# Mutating a minibinder against a SnoaL-like protein

The target is a bacterial SnoaL-like domain-containing protein.

Target sequence: MFRRIPVSSSRAETAPSMDQTAAAAALVERFLVASMVPDPETAGTFMAPDVAITFTGGRKFQHPREATAFNAGRYKWVKKKMERTDVAPGNGETIVYNTGTLYGEWPDGTPFEGNRYVDRFVVRDGKIVKMDVWNDSAERLLTRHGIEA

Starting binder: GEEQIREVREQIKSIEAIKDDISADLRRTKRRYKKKAEGMPPERRKKGLKLINEVFNDQFEVLRYIFSAAKEELGESLAELEAELEAARRSQ

Co-folded model of the target and the binder:
Amino acid sequence: MFRRIPVSSSRAETAPSMDQTAAAAALVERFLVASMVPDPETAGTFMAPDVAITFTGGRKFQHPREATAFNAGRYKWVKKKMERTDVAPGNGETIVYNTGTLYGEWPDGTPFEGNRYVDRFVVRDGKIVKMDVWNDSAERLLTRHGIEA
Amino acid sequence: GEEQIREVREQIKSIEAIKDDISADLRRTKRRYKKKAEGMPPERRKKGLKLINEVFNDQFEVLRYIFSAAKEELGESLAELEAELEAARRSQ
Repeated sequence: MFRRIPVSSSRAETAPSMDQTAAAAALVERFLVASMVPDPETAGTFMAPDVAITFTGGRKFQHPREATAFNAGRYKWVKKKMERTDVAPGNGETIVYNTGTLYGEWPDGTPFEGNRYVDRFVVRDGKIVKMDVWNDSAERLLTRHGIEA
Repeated sequence: GEEQIREVREQIKSIEAIKDDISADLRRTKRRYKKKAEGMPPERRKKGLKLINEVFNDQFEVLRYIFSAAKEELGESLAELEAELEAARRSQ
């Protein structure tokens, strides 16, 4: 026993944006951890039902299970070495960036590491409403077009 | 207030630094592939250089989109915070 924190009003919208940014960063980290398993069903619980997920090349998904299926065609397995989270408060929304590198195995079992990624999230009302994905795929794109280094 | 403005400015700088670093890596990698293509027979060389440019231009475009969207939203957030601070100061 020590504190009661009654929220007598129906809203706490006037709370400092710092509380919202910490919550948004934590939400995104939990989403990314689930996604890495991969556990797309758990990852989906952190997202709004109408979430917009966009990958490099203009690919769009509405649930992380679709992204997991797409990645299964690109990698035998892949994980993130998460290096940095940057958070900006907004008017009713919080923008979260998570950056780092990917590591894993290509479909033929060849290991890789050091491929950079940028994941951008928009968080509103405790849910991810938008996710934009970029990763370094230049060498793989050239191989697909018949150019090898 | 002023603390939020500082935080948003630091985030803008951080995001710009990440973009610049990745862009520099992409440019270095592009140069490496172009050098390799320069050793090809003339007709293959021309075709290879064209494809290399197309692939890397696509990569730069997507990267620019993601970070441009970020700069736009953070810049709007910063402008709103600055306007609120200015309004509060004038209400004195």

All structures and outcomes here are computed predictions, not measurements.

1. I22E+L26M+V62I changes three binder residues that lie against the target's W134, with I22 also touching target R116 and V62 target T56. With these in place, the binder is predicted to underperform the starting design, which remains the working design. No reliable pose emerges. A charge beside the tryptophan may be costly, but the three effects can't be separated.

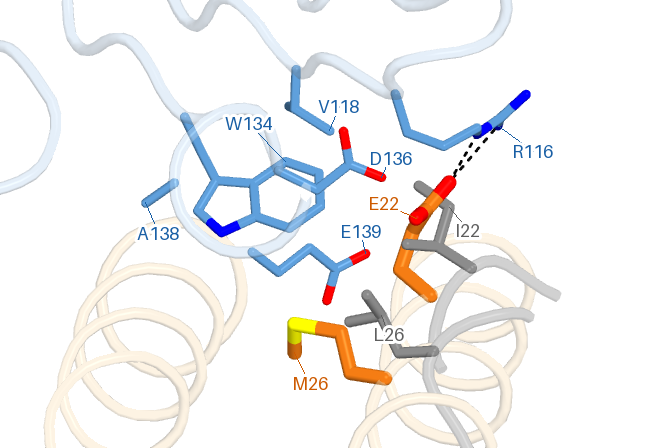
I22E and L26M near target R116 and W134, with old side chains in gray, new ones in orange and target residues in blue. In every panel, a dashed line is a polar contact in that particular model; the text follows the consensus of the predictions, so the two can differ.

2. I66V shortens a helix 2 residue that rests on the target's D132 and W134. Predicted affinity falls below that of the working design. The model can't place this variant with confidence, but the result suggests that the site needs more bulk than valine offers.

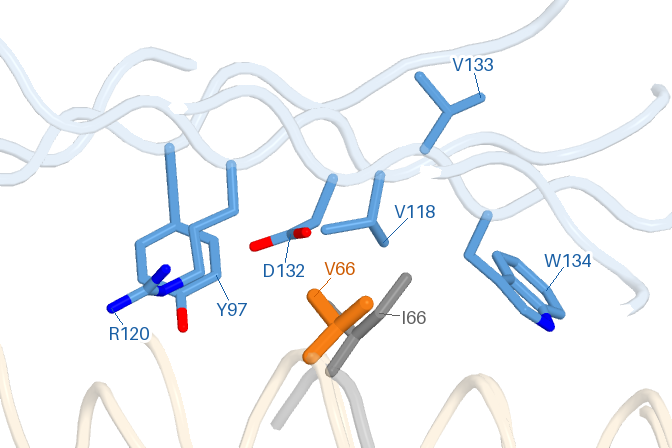
I66V beside target V118, D132 and W134.

3. Q59E alters a helix 2 glutamine that hydrogen-bonds to target S137 and touches A138. By the model's reckoning, this is a far stronger binder, and it becomes the working design. The glutamate keeps both contacts and adds hydrogen bonds to the backbone of S137 and A138. These residues begin a target helix, where free backbone NH groups suit a carboxylate, which probably outweighs repulsion from the target's nearby D136.

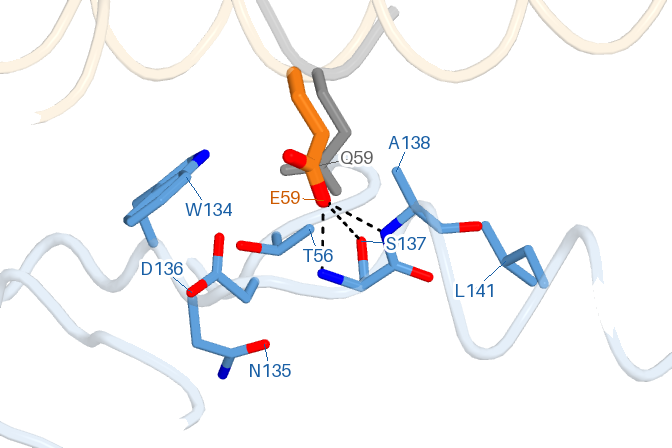
Q59E with target D136, S137 and A138.

4. In E7P+I15M+L63F, the old E7 grazes target M18, I15 sits on target D86 and Y97, and L63 on target W134. Taken together, the mutations appear to disfavor binding in the model. P7 makes no lasting contact, M15 keeps only Y97, and F63 stays on W134. The binder's S14 also loses its hydrogen bond to target D86. Proline may be disturbing helix 1, though it isn't tested alone.

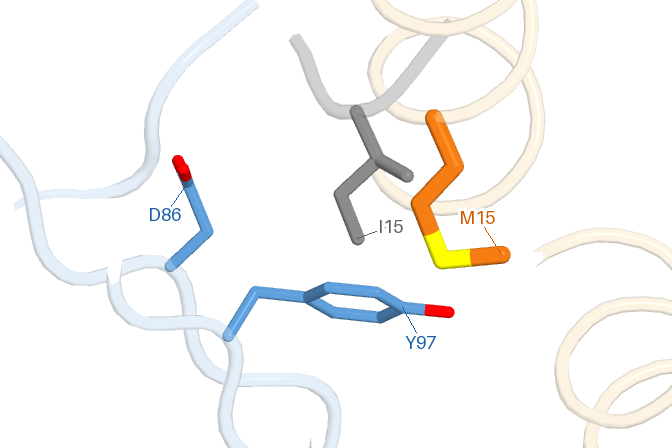
I15M next to target D86 and Y97.

5. Q11T+K36A replaces a glutamine that touches target V87 and hydrogen-bonds to its backbone, and a lysine resting on target A149. Our model estimates that the pair boosts binding, so both are kept. T11 preserves the backbone bond and packs against target A88, while A36 still reaches A149. The compact threonine may fit this strand more closely, but either mutation could be responsible.

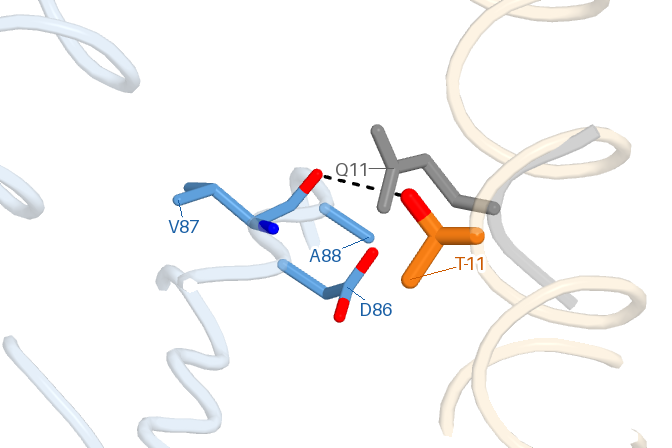
Q11T alongside target D86, V87 and A88.

6. E7L+L63F+S77I changes E7, at the fringe of target M18 and P89, L63, on target W134, and S77, which hydrogen-bonds to the target's P89 backbone. The resulting binder is predicted to outperform the working design and replaces it. L7 settles onto M18 and P89, F63 stays on W134, and I77 trades the hydrogen bond for glancing contacts. Leucine plausibly suits that nonpolar patch better than glutamate, although the credit belongs to the trio.

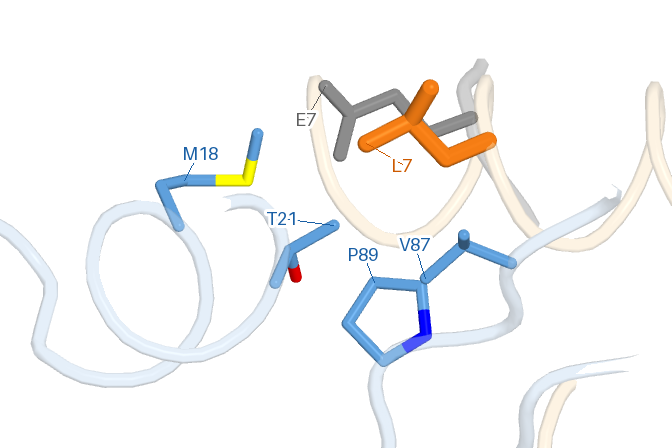
E7L near target M18 and P89.

7. L7F+L51E+I66S alters the binder's contacts with target M18 and P89 (from L7), L142, H145 and I147 (from L51), and W134 (from I66). Modelled affinity drops far below that of the working design, and no dependable pose is found. Making two hydrophobic contacts polar is a likely cause, consistent with the earlier cost of trimming position 66.

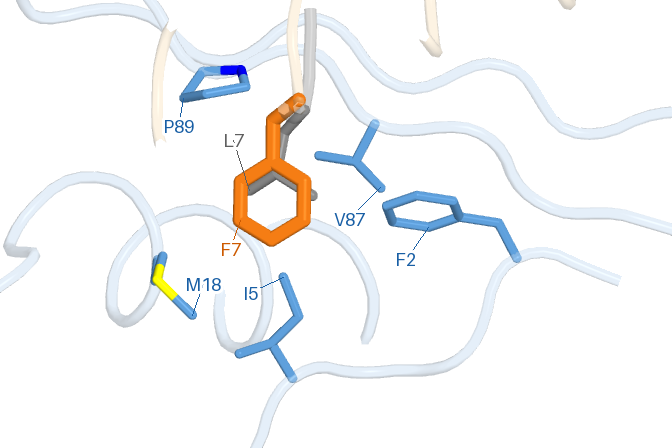
L7F near target M18, V87 and P89.

8. In Q4H+D21K, the old Q4 touches target S17 and P89 and bonds to the latter's backbone, while D21 forms a salt bridge with target R116. The model rates this variant about as good a binder as the working design, which is unchanged. H4 reproduces the glutamine's contacts, and K21 loses steady contact. The bridge may be dispensable, or offset by a new one between the binder's R32 and target E139.

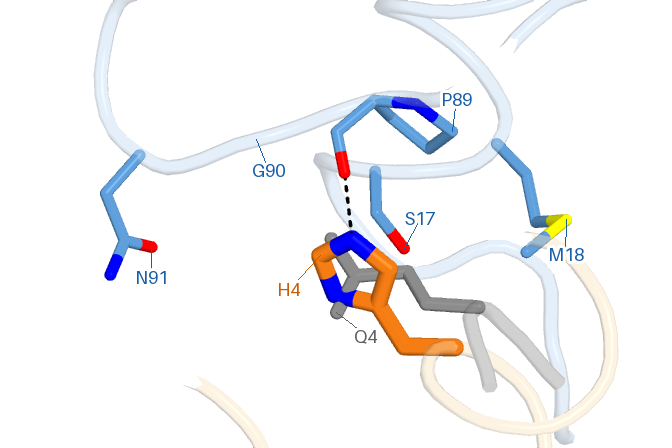
Q4H with target S17, M18 and P89.

9. Q4E+I22L revisits that glutamine and changes an isoleucine lying on target R116 and W134. The pair appears roughly binding-neutral in the prediction and isn't kept. E4 gives up the backbone bond but adds contact with target M18, and L22 touches only R116. Neither lost contact seems essential.

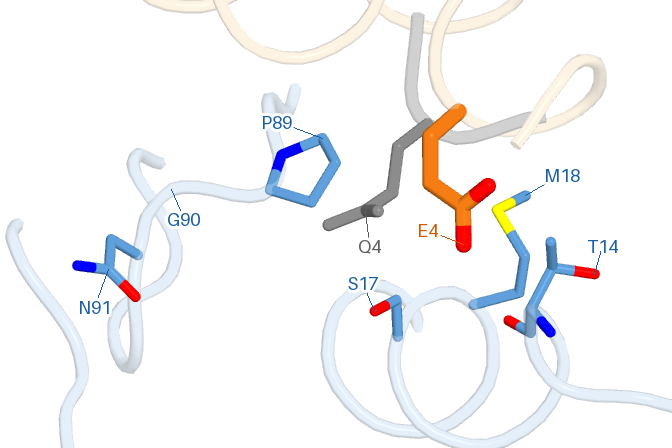
Q4E with target S17, M18 and P89.

10. E3N+D21S changes a glutamate touching target M18 and the aspartate paired with target R116. Our model estimates little change in binding, so the working design stays. N3 has no consistent contact, and S21 hydrogen-bonds to R116. Once again, position 21 seems able to do without its negative charge.

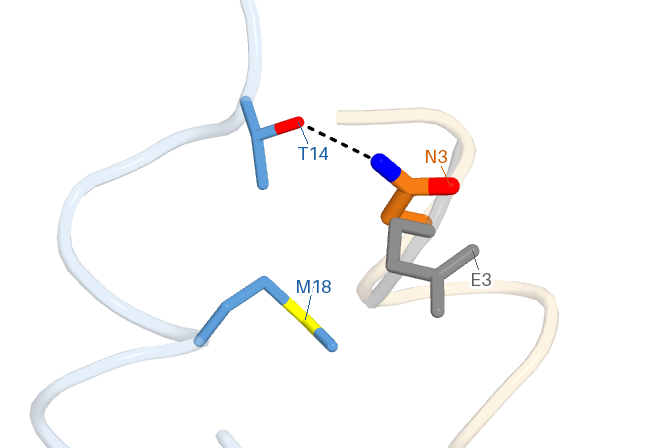
E3N near target T14 and M18.

11. V8M lengthens a helix 1 residue nestled against the target's A88 and P89. With methionine in place, the binder is predicted to underperform the working design. It touches the same residues, while the binder's T11 and L74 lose contact with target Y97. The longer side chain may nudge the helices out of position.

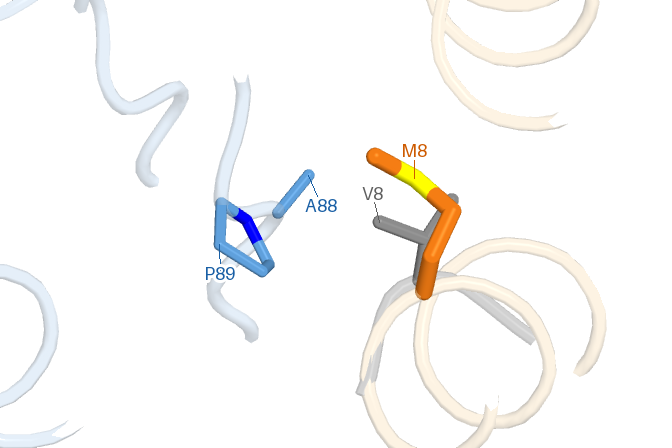
V8M against target A88 and P89.

12. M40Y+L51T changes a loop methionine on target I147 and the leucine covering target L142, H145 and I147. Predicted affinity stands about level with that of the working design, and neither mutation is kept. Y40 hydrogen-bonds to the backbone of target E148, while T51 retains H145 and I147. Either a smaller residue suffices at 51 or the tyrosine compensates.

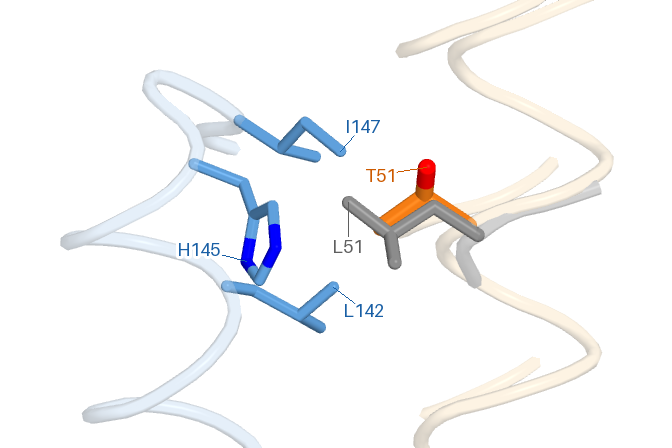
L51T with target L142, H145 and I147.

13. L51P changes only that leucine, the binder's contact with target L142, H145 and I147. By the model's reckoning, this is a weaker binder than the working design. Proline makes no steady contact with the target. Since threonine was accommodated, distortion of helix 2 may matter as much as the lost bulk.

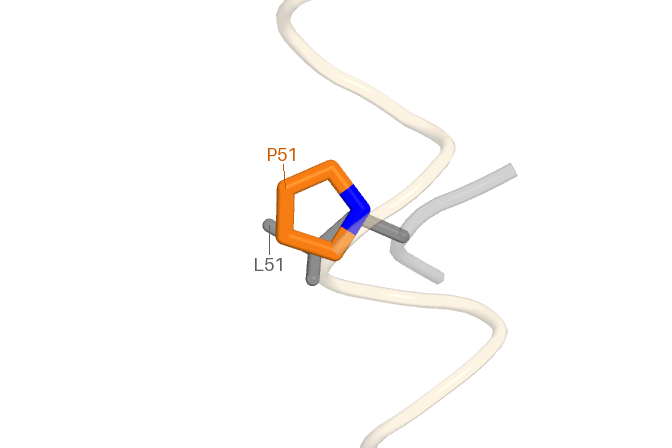
L51P, with the old binder laid onto the new pose and no target residue close enough to draw.

14. Y33R replaces a tyrosine spread over the target's E139, L142, I147, E148 and A149. Taken on its own, it appears about neutral for predicted binding and isn't adopted. Arginine keeps much of the packing, forms a salt bridge with E139 and bonds to the I147 backbone. These polar gains probably just balance the loss of the ring.

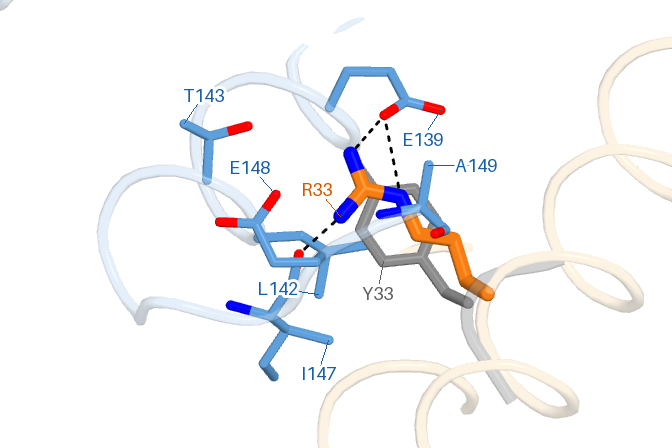
Y33R among target E139, L142, I147, E148 and A149.

15. Q4Y puts an aromatic ring where glutamine touches target S17 and P89. Our model estimates essentially unchanged binding, and the glutamine stays. Tyrosine meets both residues, with its hydrogen bond going to the backbone of S17 instead of P89. This position near the binder's tip seems to accept quite different side chains.

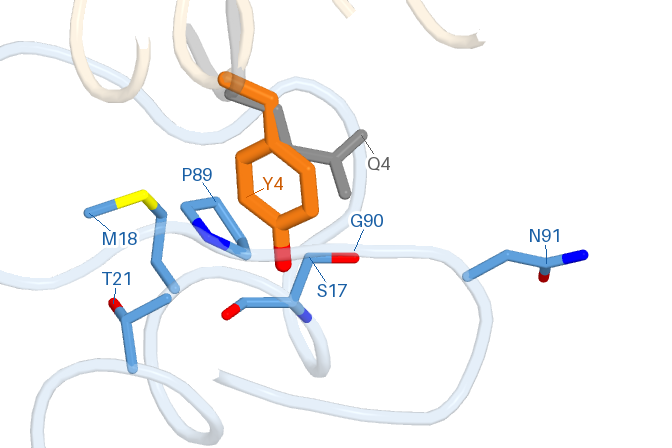
Q4Y with target S17, M18 and P89.

16. V8H returns to the valine on target A88 and P89. With histidine there, the binder is predicted to fall short of the working design. It touches A88 and gains a hydrogen bond to the P89 backbone, but no longer packs against that proline. As with methionine, the site seems to prefer something compact.

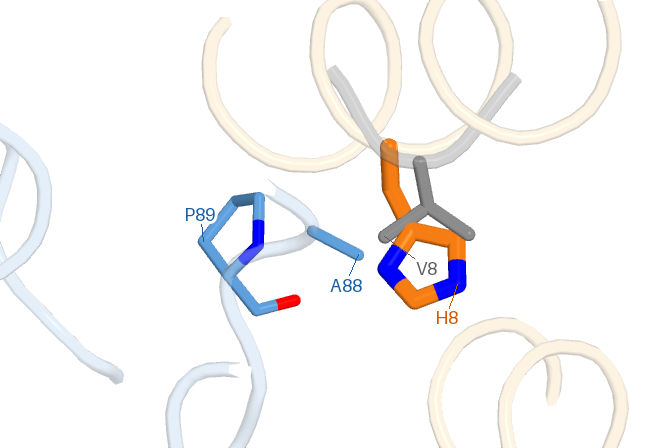
V8H against target A88 and P89.

17. S14E+I15Y changes a serine hydrogen-bonded to target R84 and D86, and an isoleucine on target Y97. Computed affinity stands far below that of the working design. E14 forms a salt bridge with R84 and Y15 bonds to D86, yet the binder's E3 and L7 lose target M18, and T11 loses target V87. The two larger side chains may be prying helix 1 away.

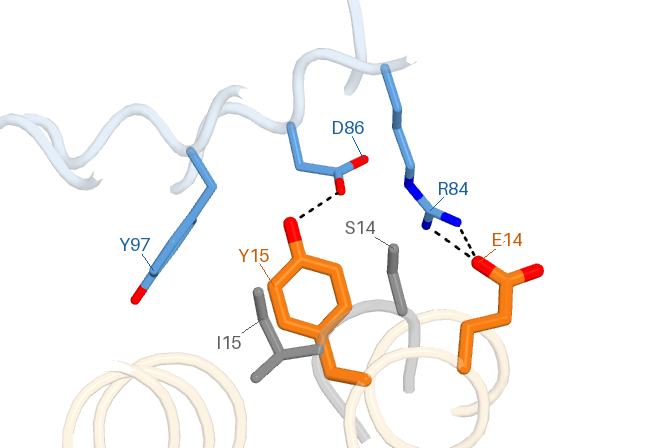
S14E and I15Y facing target R84, D86 and Y97.

18. I66F enlarges the isoleucine resting on target W134. The model predicts a stronger binder, and the mutation joins the working design. Phenylalanine reaches target V118 and D132 as well as W134, and the binder's L26 regains contact with that tryptophan. The ring probably fills space that isoleucine leaves open, which would also explain the result with valine.

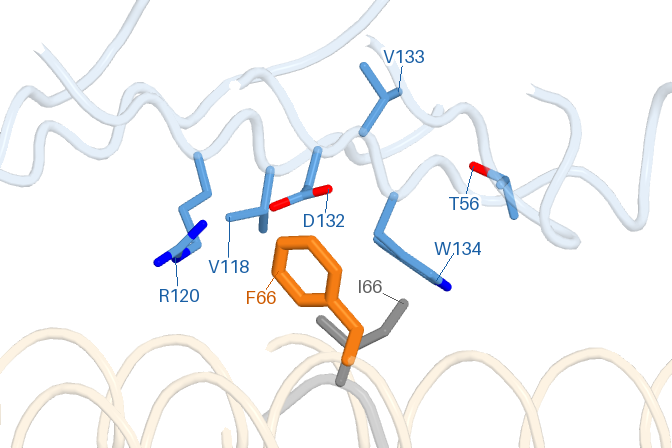
I66F with target V118, D132 and W134.

The best design overall carries E7L+Q11T+K36A+Q59E+L63F+I66F+S77I. It has a confidently modelled interface and is predicted to bind far better than the starting design.

Final binder: GEEQIRLVRETIKSIEAIKDDISADLRRTKRRYKKAAEGMPPERRKKGLKLINEVFNDEFEVFRYFFSAAKEELGEILAELEAELEAARRSQ

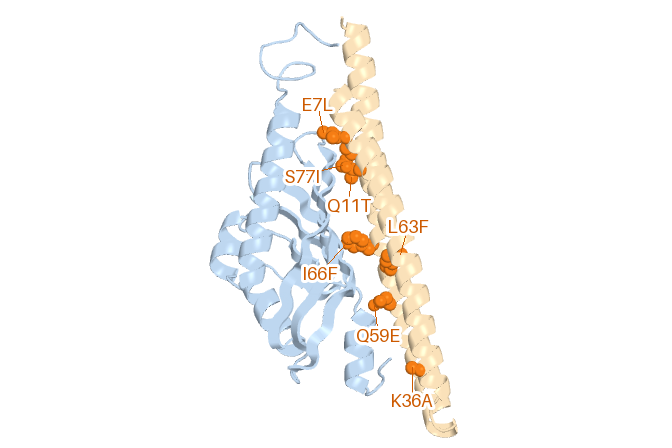
The final complex, with the target in pale blue, the binder in pale orange and side chains that differ from the start as orange spheres.

So what does this target want? The predictions favor hydrophobic cover around its W134 and V118, supplied by binder positions 22, 26, 63, 66 and 67, with a large aromatic residue at 66. They also favor glutamate at binder position 59, facing the backbone at the start of the target's S137 helix. Single mutations support the choices at both 59 and 66.

Along the target's R84 to P89 stretch, the predictions favor compact binder residues: valine at 8 and, on evidence from combined mutations, threonine at 11, serine at 14 and isoleucine at 15. Leucine at 7 appears to suit target M18 and P89. The binder's L51, I52 and V55 cover the nonpolar patch around target L142, while positions 3, 4, 21 and 33 tolerate the replacements tried.

The predictions argue against shrinking position 66, enlarging 8 or the 14 and 15 pair, placing proline in the contact helices, and probably putting charges on hydrophobic patches. An extra salt bridge or hydrogen bond does not reliably improve predicted binding, especially when it comes at the expense of packing.